# Side-chain swaps in a minibinder against an I36 family peptidase inhibitor

The surface covered by the binder was an exposed β-strand and its neighboring loops on an actinomycete protein of peptidase inhibitor family I36, possibly a single domain of it. The strand carried aromatic and aliphatic side chains, with an aspartate near each end. All structures and outcomes here are model predictions, and experiments might show otherwise.

Target sequence: MFSKTARLAAALSLTAAATVTATGTAAAQTYCQDIGNGNFCMSVDGSGEGESLVTLSYRKYDGDPVTVRLAWWYYAGDTSYSAWLPAAAGDWIFFYDKAAPSCLYGKMDVQGGPTYYLDGNPICPG

Starting binder, 66 residues: VLTVEVSVKPDGKVESVRIYNGDELLHTETDVVPDDDGKVIIVFGDPPDLDDDDRLVAKVRFEDDD

Backbone model:
């Protein structure tokens, strides 16, 4: 048994407050995209050295229930997916992962529907 | 010990927080009242064995307060 919250004042983060914290000098880089019925975001929290914390999130405000998965990848790399998860209006879903200190790309797949890619450039630690 | 700290914005009541590893539901907290800072803290004192391959997900559902 181990405590993921006992290292470096860091936890495997579920939302912005369960933090993998580099000491208060590093700021997470976050990009959010309004997709009509909700907000899709990716955040990369890391110093540019060592592991970064990747958080992908979807807050659904409206629309019929769907099944989604959140995903990220390195440039030209294989995609790292969450499980497929149900999302209904009123839900806010967070997928947490660890990544090398590199720039990351993100997307959300809707089962039987569109894929939403982040419009911005990749998000980089540092 | 696994501690999950969910920071919710103060724009609604939290009906539930569910924690998954991949598609496996690990925990559900219902009728959640965030603290004064807007945090919900869930502590697994005896968590399931997790490793680096795990896919940790939190799903927060807000109540409609209209």
């Amino acid at each position: 048994m181990f405590s993921k919250t006992a290292r470096l004042a860091a936890a495997l983060s579920l939302t912005a407050a369960a933090t993998v914290t580099a000491t208060g000098t590093a700021a997470a880089q976050t990009y959010c995209q309004d997709i009509g019925n909700g907000n899709f975001c990716m955040s990369v929290d890391g110093s540019g050295e060592g592991e970064s914390l990747v958080t992908l999130s979807y807050r659904k405000y409206d629309g019929d229930p769907v099944t989604v998965r959140l995903a990220w990848w390195y440039y030209a790399g294989d995609t790292s997916y969450s499980a497929w998860l149900p999302a209904a209006a009123g839900d806010w879903i967070f997928f947490y992962d660890k990544a090398a200190p590199s720039c990351l790309y993100g997307k959300m797949d809707v089962q039987g529907g569109p894929t939403y890619y982040l419009d911005g450039n990749p998000i980089c630690p540092g | 010990v696994l501690t999950v700290e969910v920071s919710v914005k103060p724009d609604g009541k939290v009906e539930s927080v569910r924690i998954y590893n991949g598609d496996e539901l690990l925990h559900t907290e219902t009728d959640v009242v965030p603290d004064d800072d807007g945090k919900v803290i869930i502590v697994f004192g005896d968590p399931p064995d997790l490793d680096d391959d795990d896919r940790l997900v939190a799903k927060v559902r807000f109540e409609d307060d209209d």

The binder's fifth strand initially ran antiparallel to the target strand. Binder Leu56, Ala58, Val60 and Phe62 formed backbone hydrogen bonds with target Tyr96, Phe94, Trp92 and Gly90, respectively. Binder Arg55 made a salt bridge with target Asp97, while binder Lys59 and Arg61 paired with target Asp91. Each mutant was built on, and compared with, the best design up to that point, called the reference. All swaps refer to the binder.

## 1. G12A and D23Q

G12A and D23Q, when compared with the starting reference, produced tighter predicted binding. Binder Asp23 had only grazed target Ala83, whereas Gln23 rested against it and hydrogen-bonded to the backbone of target Trp84. Glutamine's greater reach and ability to donate a hydrogen bond plausibly suited this loop, though the swaps were not tested separately. Binder position 12 made no lasting contact in either form. The binder shifted, and its Arg55 lost a hydrogen bond to the backbone of target Tyr81. Both swaps were carried forward.

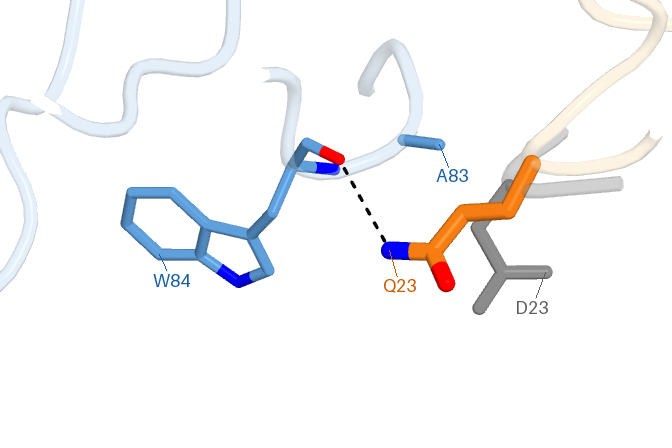
D23Q beside target Ala83 and Trp84, with the old side chain gray, the new one orange and target residues blue. Throughout, dashed lines are the polar contacts of just the one model drawn; the description keeps to bonds found in a majority of the models.

## 2. K9E

The next swap modeled was K9E, and it appeared to enhance binding. Binder Lys9, in a loop, had no persistent partner, but Glu9 formed a salt bridge with target Arg59 as the binder repositioned. Reversing the charge probably helped by placing a carboxylate near that positive side chain. This mutant became the reference.

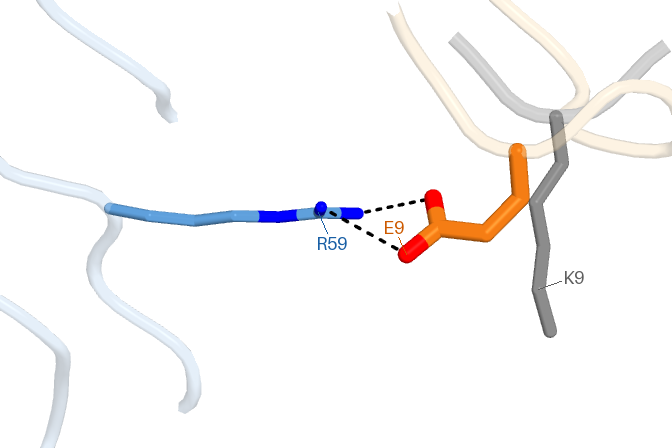
K9E with target Arg59.

## 3. V1L and L50F

With V1L and L50F, the binder was predicted to hold the target about as tightly. Binder position 1 remained unengaged. Unlike Leu50, binder Phe50 lay against target Asp97 and Lys98 and made a backbone hydrogen bond to the latter, in a shifted complex. The added contact brought no net benefit, and neither swap was kept.

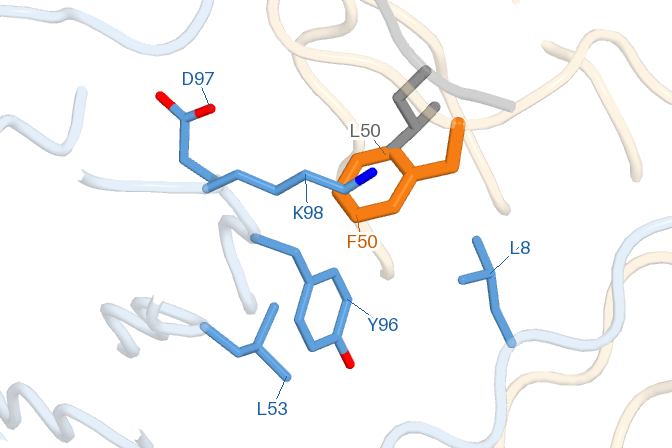
L50F with target Tyr96, Asp97 and Lys98.

## 4. V1L and V60Y

V1L with V60Y seemed to leave predicted affinity intact. Binder Leu1 just brushed target Thr15. Like the valine before it, binder Tyr60 bonded to the backbone of target Trp92 and leaned on target Phe94. The binder apparently moved to accommodate the ring: its Val6 replaced Val8 against target Trp92, its Ala58 lost packing with target Phe94, and its Phe62 left target Arg59. The reference was unchanged.

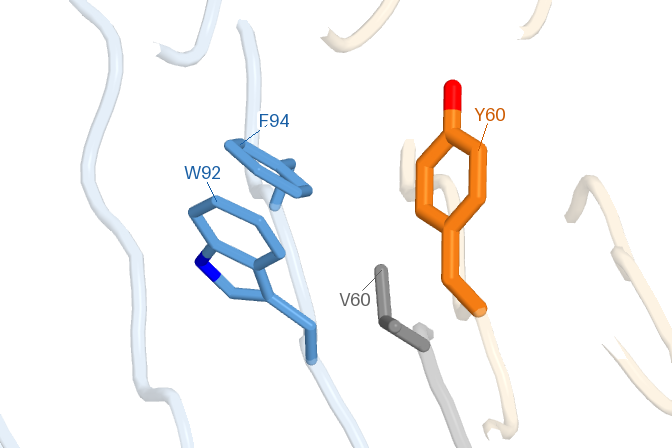
V60Y with target Trp92 and Phe94.

## 5. S7A and L56F

The binder was altered by S7A and L56F, and its modeled grip stayed much as it was. Binder Ser7 had skimmed target Arg7, Leu8 and Trp92, while Ala7 skimmed only the last. Binder Phe56 preserved the backbone bond with target Tyr96 but lacked leucine's packing against it, suggesting that the strand pairing mattered more here than the side chain. The swaps were dropped.

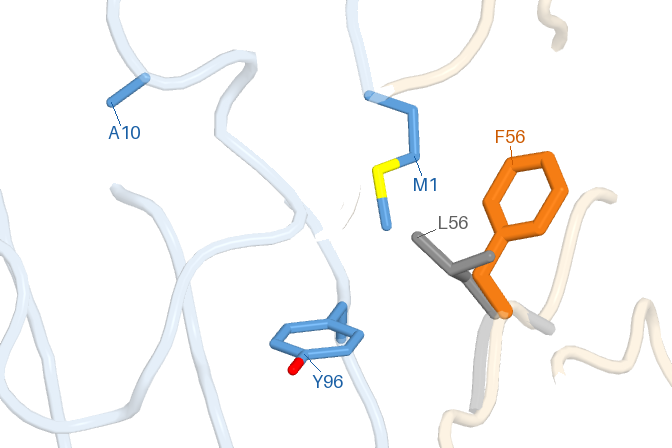
L56F with target Met1, Ala10 and Tyr96.

## 6. E5D and R55H

After the swaps E5D and R55H, what followed for predicted binding was impairment. The shorter Asp5 lost the faint contact of binder Glu5 with target Tyr96. Binder Arg55 had lain against target Ser82 and Phe95. In the displaced complex, His55 kept the Phe95 contact and bonded to the backbone of target Tyr81. These small changes did not reveal which swap was responsible, and both were discarded.

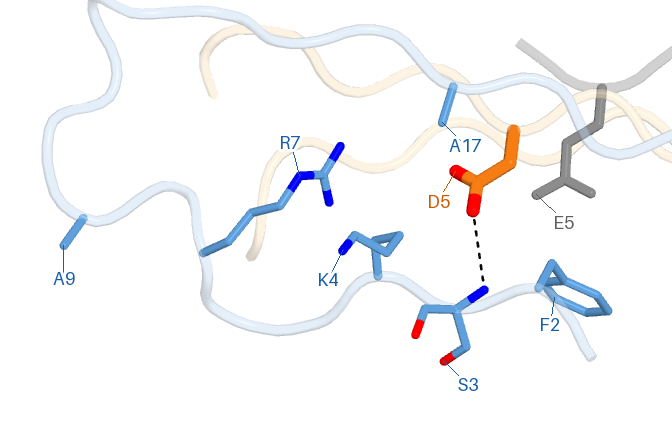
E5D with target residues including Lys4, Arg7 and Ala9.

## 7. D36M and V60R

D36M and V60R, relative to the reference, produced far looser predicted binding. The mutant could not be placed reliably on the target, so its contacts were unknown. Binder Asp36 had been an unengaged loop residue, whereas Val60 had paired with target Trp92 and touched Phe94. A charge in this aromatic setting was the likelier cause, since uncharged tyrosine had been tolerated, but D36M could not be excluded. Neither was retained.

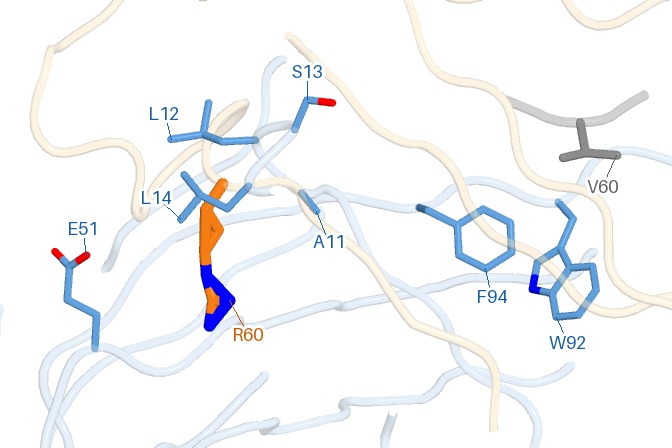
V60R, with the mutant laid onto the earlier design's pose, near target Trp92 and Phe94.

## 8. L2W

Modeled alone, L2W appeared to leave binding unaffected. Although the binder moved, neither leucine nor tryptophan at this first-strand position engaged the target consistently. The large ring seemingly had nothing to rest on, and the reference stood.

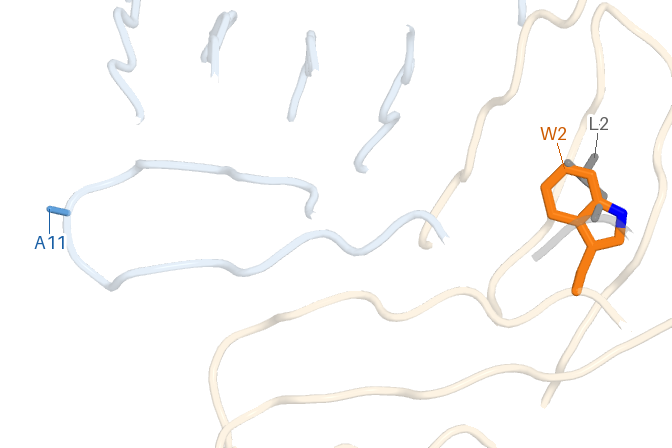
L2W with target Ala11.

## 9. F62D

With F62D, the binder was predicted to bind less tightly. Binder Phe62 had nestled against target Arg59 and Trp92. Asp62 lost both contacts, keeping the backbone bond with target Gly90 and settling against that residue. As the binder shifted, its Arg61 bonded to the backbone of target Ala89 and touched Gly90, without offsetting the loss. A phenyl ring can stack with both tryptophan and arginine, which probably explained its advantage over a small carboxylate. Phe62 was kept.

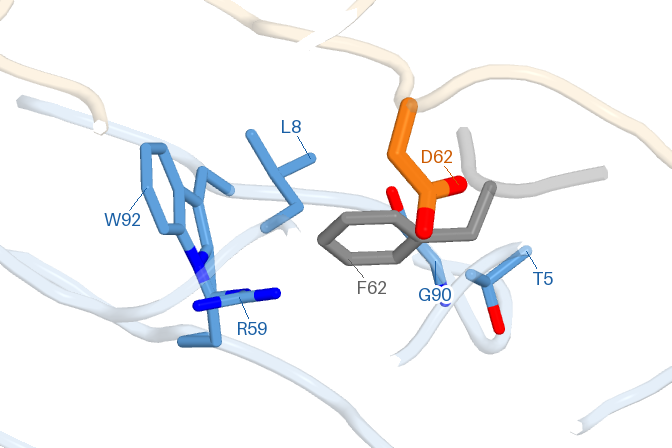
F62D with target Arg59, Gly90 and Trp92.

## 10. E5W and P10Y

E5W with P10Y seemed to diminish predicted affinity. In a shifted arrangement, binder Trp5 met target Ala18 and Thr19, replacing glutamate's light touch on target Tyr96. Binder position 10 had no regular partner before or after. Proline restricts the backbone, so its removal may have loosened the loop carrying binder Glu9, although either swap could have been responsible. The mutant was set aside.

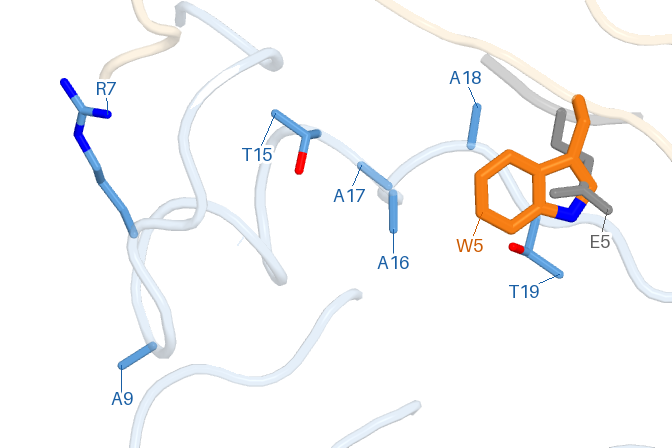
E5W with target residues including Ala18 and Thr19.

## 11. T3M

The binder was altered by T3M, leaving its computed grip about the same. Binder Thr3 had grazed target Ser13, and Met3 found no stable partner. With the accompanying movement, binder Val8 left target Trp92 and binder Glu9 lost its salt bridge to target Arg59. The contacts did not explain why these losses were tolerated. The swap was not adopted.

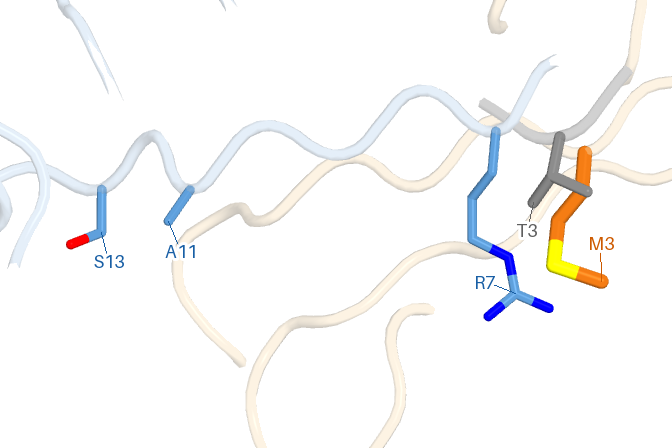
T3M with target Arg7, Ala11 and Ser13.

## 12. V4I, S7E, P48D and V57T

V4I, S7E, P48D and V57T together had no net effect on predicted binding. Binder Ile4 gained contact with target Tyr96, Glu7 only brushed target Trp92, and position 48 stayed unengaged. Binder Thr57, similar in shape to valine, kept target Leu85 and Phe95 and added Phe94.

The binder also moved. Its Val6 replaced Val8 on target Trp92 and its Arg55 reached target Ala83, but Lys59 lost its salt bridge to target Asp91 and Val60 left target Phe94. Gains and losses may have canceled, and the reference was retained.

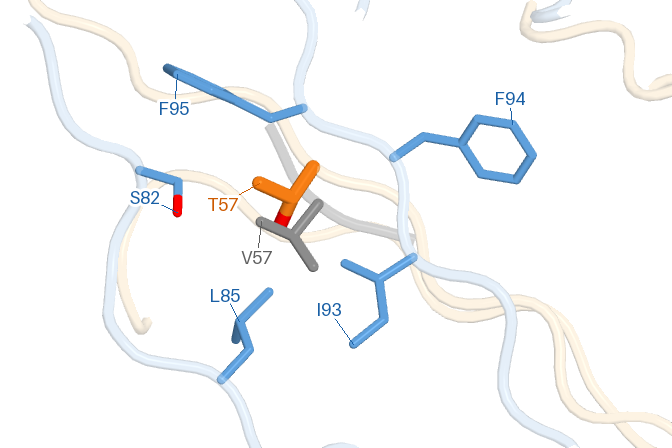
V57T with target Leu85, Phe94 and Phe95.

## 13. T3S and V57H

T3S and V57H, compared with the reference, gave much looser predicted binding. Binder Ser3 lost a marginal contact with target Ser13, as Met3 had without penalty. Binder Val57 had rested against target Leu85 and Phe95, but His57 kept only Leu85 in a shifted complex. This pointed to histidine, without isolating it: its polar ring probably fitted poorly where compact, branched valine and threonine had both been accepted. Both swaps were rejected.

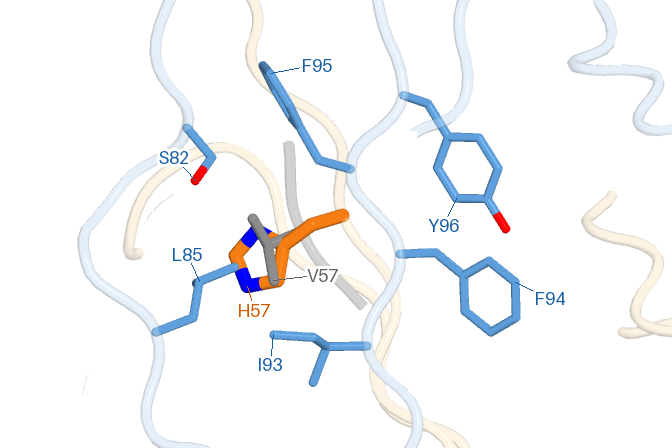
V57H with target Leu85, Ile93 and Phe95.

## 14. A58I and K59M

The pair A58I and K59M appeared to impair binding in the model. Binder Ile58 kept alanine's backbone bond with target Phe94 and its packing with Phe94 and Tyr96. Binder Met59 touched target Pro86 and Ile93 but, lacking lysine's amino group, lost the salt bridge to Asp91 and the hydrogen bond to the Pro86 backbone.

Binder Val6 and Val60 also drew away from target Phe94, while binder Arg55 regained its bond to target Tyr81. Lost polar contacts or crowding by isoleucine could have explained the result. Neither swap was kept.

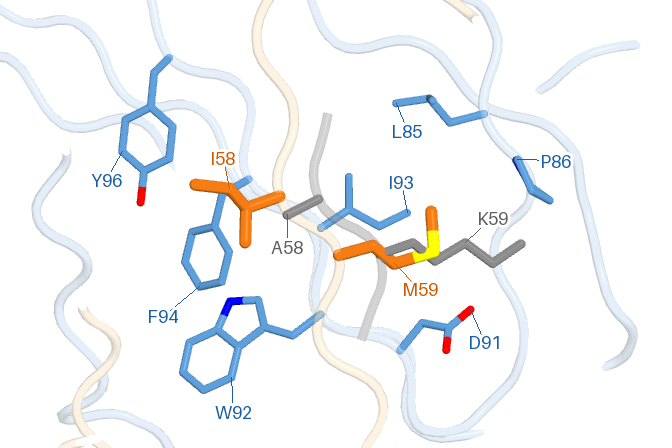
A58I and K59M with target Pro86, Asp91, Ile93, Phe94 and Tyr96.

## 15. P10H and K59R

With P10H and K59R, the binder was expected to bind less tightly. Binder His10, like proline, had no steady partner. Binder position 59, now arginine, still bonded to the backbone of target Pro86 and touched Pro86 and Asp91, but lost the salt bridge and the Ile93 contact as the binder moved. Positive charge alone may not have sufficed, although the loss of proline confounded the comparison. The reference stayed in place.

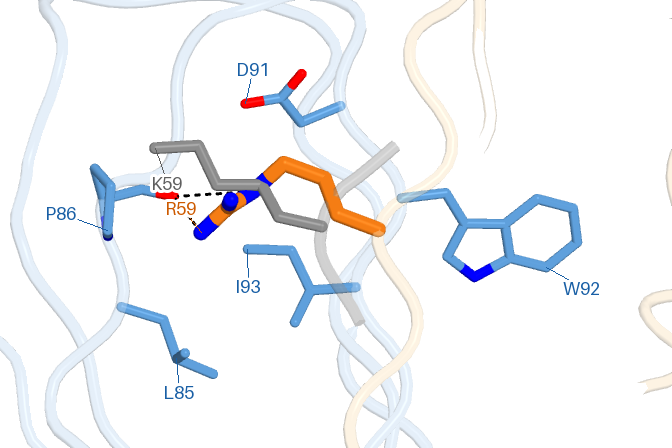
K59R with target Pro86, Asp91 and Ile93.

## 16. E5L and P10I

E5L with P10I seemed to lower computed affinity. Neither new residue engaged the target, and the only contact lost was the faint one between binder Glu5 and target Tyr96, which hardly explained the decline. Every mutant replacing binder Glu5 or Pro10 had fared worse, but neither position had been changed alone. Both original residues were retained.

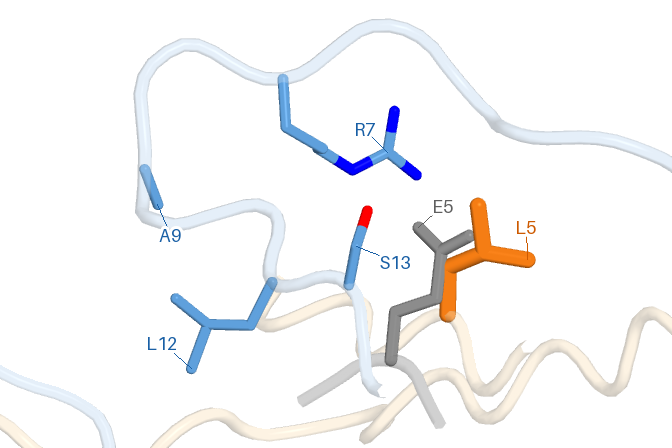
E5L with target Arg7, Ala9, Leu12 and Ser13.

## 17. V1S and S7Q

The binder was altered by V1S and S7Q, and its predicted grip tightened. Binder Ser1 was no more engaged than valine. Binder Gln7 brushed target Val20 and Trp92, where serine had brushed target Arg7, Leu8 and Trp92. The binder shifted, but these slight contacts offered no clear reason for the gain. Both swaps entered the reference.

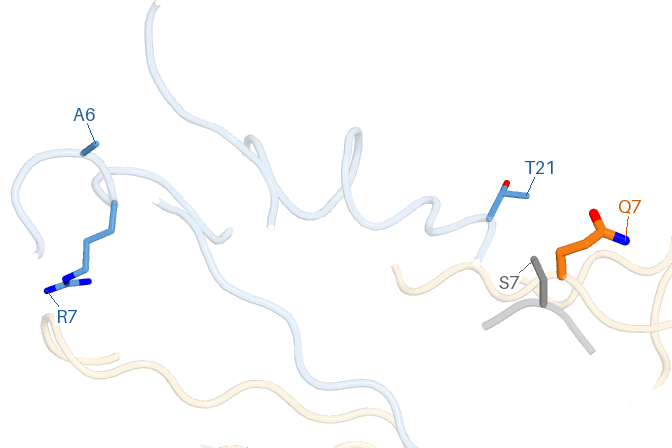
S7Q with target Ala6, Arg7 and Thr21.

## 18. L50V, V57T, A58V and V60L

The binder was changed by L50V, V57T, A58V and V60L, and enhancement of predicted binding followed. Binder position 50 remained unengaged. Binder Thr57 traded valine's packing on target Leu85 and Phe95 for light contact with these and with Ile93 and Phe94. Binder Val58 kept the backbone bond with target Phe94 but packed only against Tyr96, while Leu60 preserved valine's contacts with target Trp92 and Phe94.

As the binder resettled, its Arg55 lay against target Phe95 and Asp97 and formed a salt bridge with the latter. Modest changes in size may have seated the strand better, though no single swap could be credited. All four were carried forward.

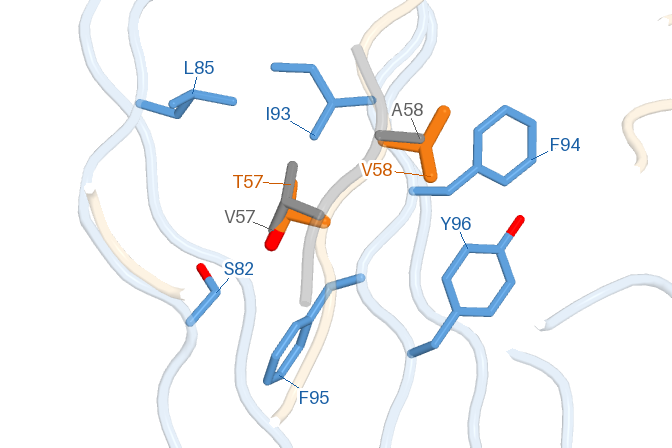
A58V and V57T with target Leu85, Ile93, Phe94, Phe95 and Tyr96.

## 19. P47A and R55A

P47A and R55A, compared with the reference, produced roughly equivalent predicted binding. Binder position 47 stayed unengaged. Binder Ala55 still touched target Phe95 and Asp97 but could not form the salt bridge, which therefore seemed dispensable. In the shifted complex, binder Asp53 approached the like-charged target Glu51, binder Val8 left target Trp92, and binder Gln23 lost its bond to target Trp84. The contacts did not explain the absence of a penalty. The swaps were not adopted.

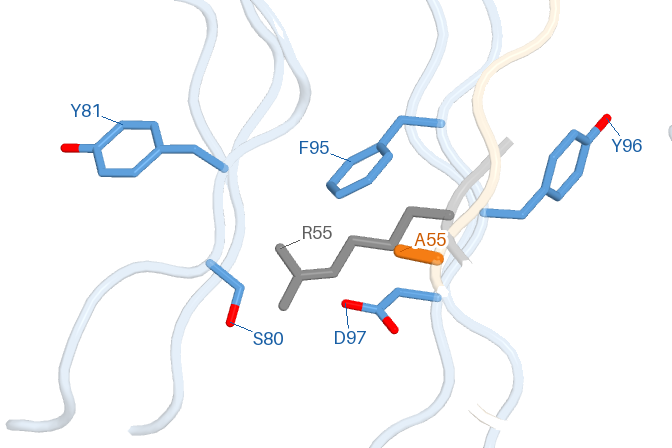
R55A with target Phe95, Tyr96 and Asp97.

## The resulting design and the target's preferences

The best design was mutant 18, which carried V1S, S7Q, K9E, G12A, D23Q, L50V, V57T, A58V and V60L. It was predicted to bind far better than the starting design, with a confidently modeled interface.

Final sequence: SLTVEVQVEPDAKVESVRIYNGQELLHTETDVVPDDDGKVIIVFGDPPDVDDDDRLTVKLRFEDDD

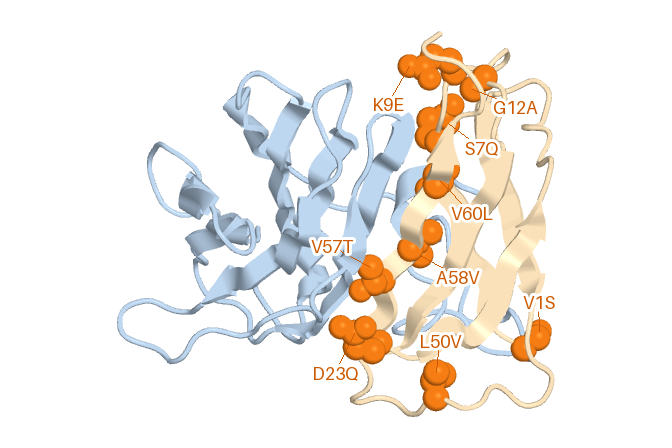
The whole final complex, with the target pale blue, the binder pale orange and side chains differing from the start shown as orange spheres.

The predictions favored a binder strand paired through positions 56, 58, 60 and 62 with the backbone of target Tyr96, Phe94, Trp92 and Gly90. Along it, they favored leucine or phenylalanine at 56, compact valine or threonine at 57, a small aliphatic residue at 58, an uncharged hydrophobic one at 60, and phenylalanine at 62 against target Trp92 and Arg59. Binder Val6 and Val8 added cover over target Phe94 and Trp92.

Around this core, the preferred design placed lysine at 59 and arginine at 61 against target Asp91, glutamate at 9 against target Arg59, and glutamine at 23 beside the target Trp84 backbone. The salt bridge from binder Arg55 appeared optional, and extra bulk at binder positions 2 and 50 brought no predicted gain.

The clearest single swap to avoid was aspartate at binder position 62. On evidence from combined swaps, the predictions also disfavored arginine at 60, histidine at 57, and replacement of binder Lys59, Glu5 or Pro10.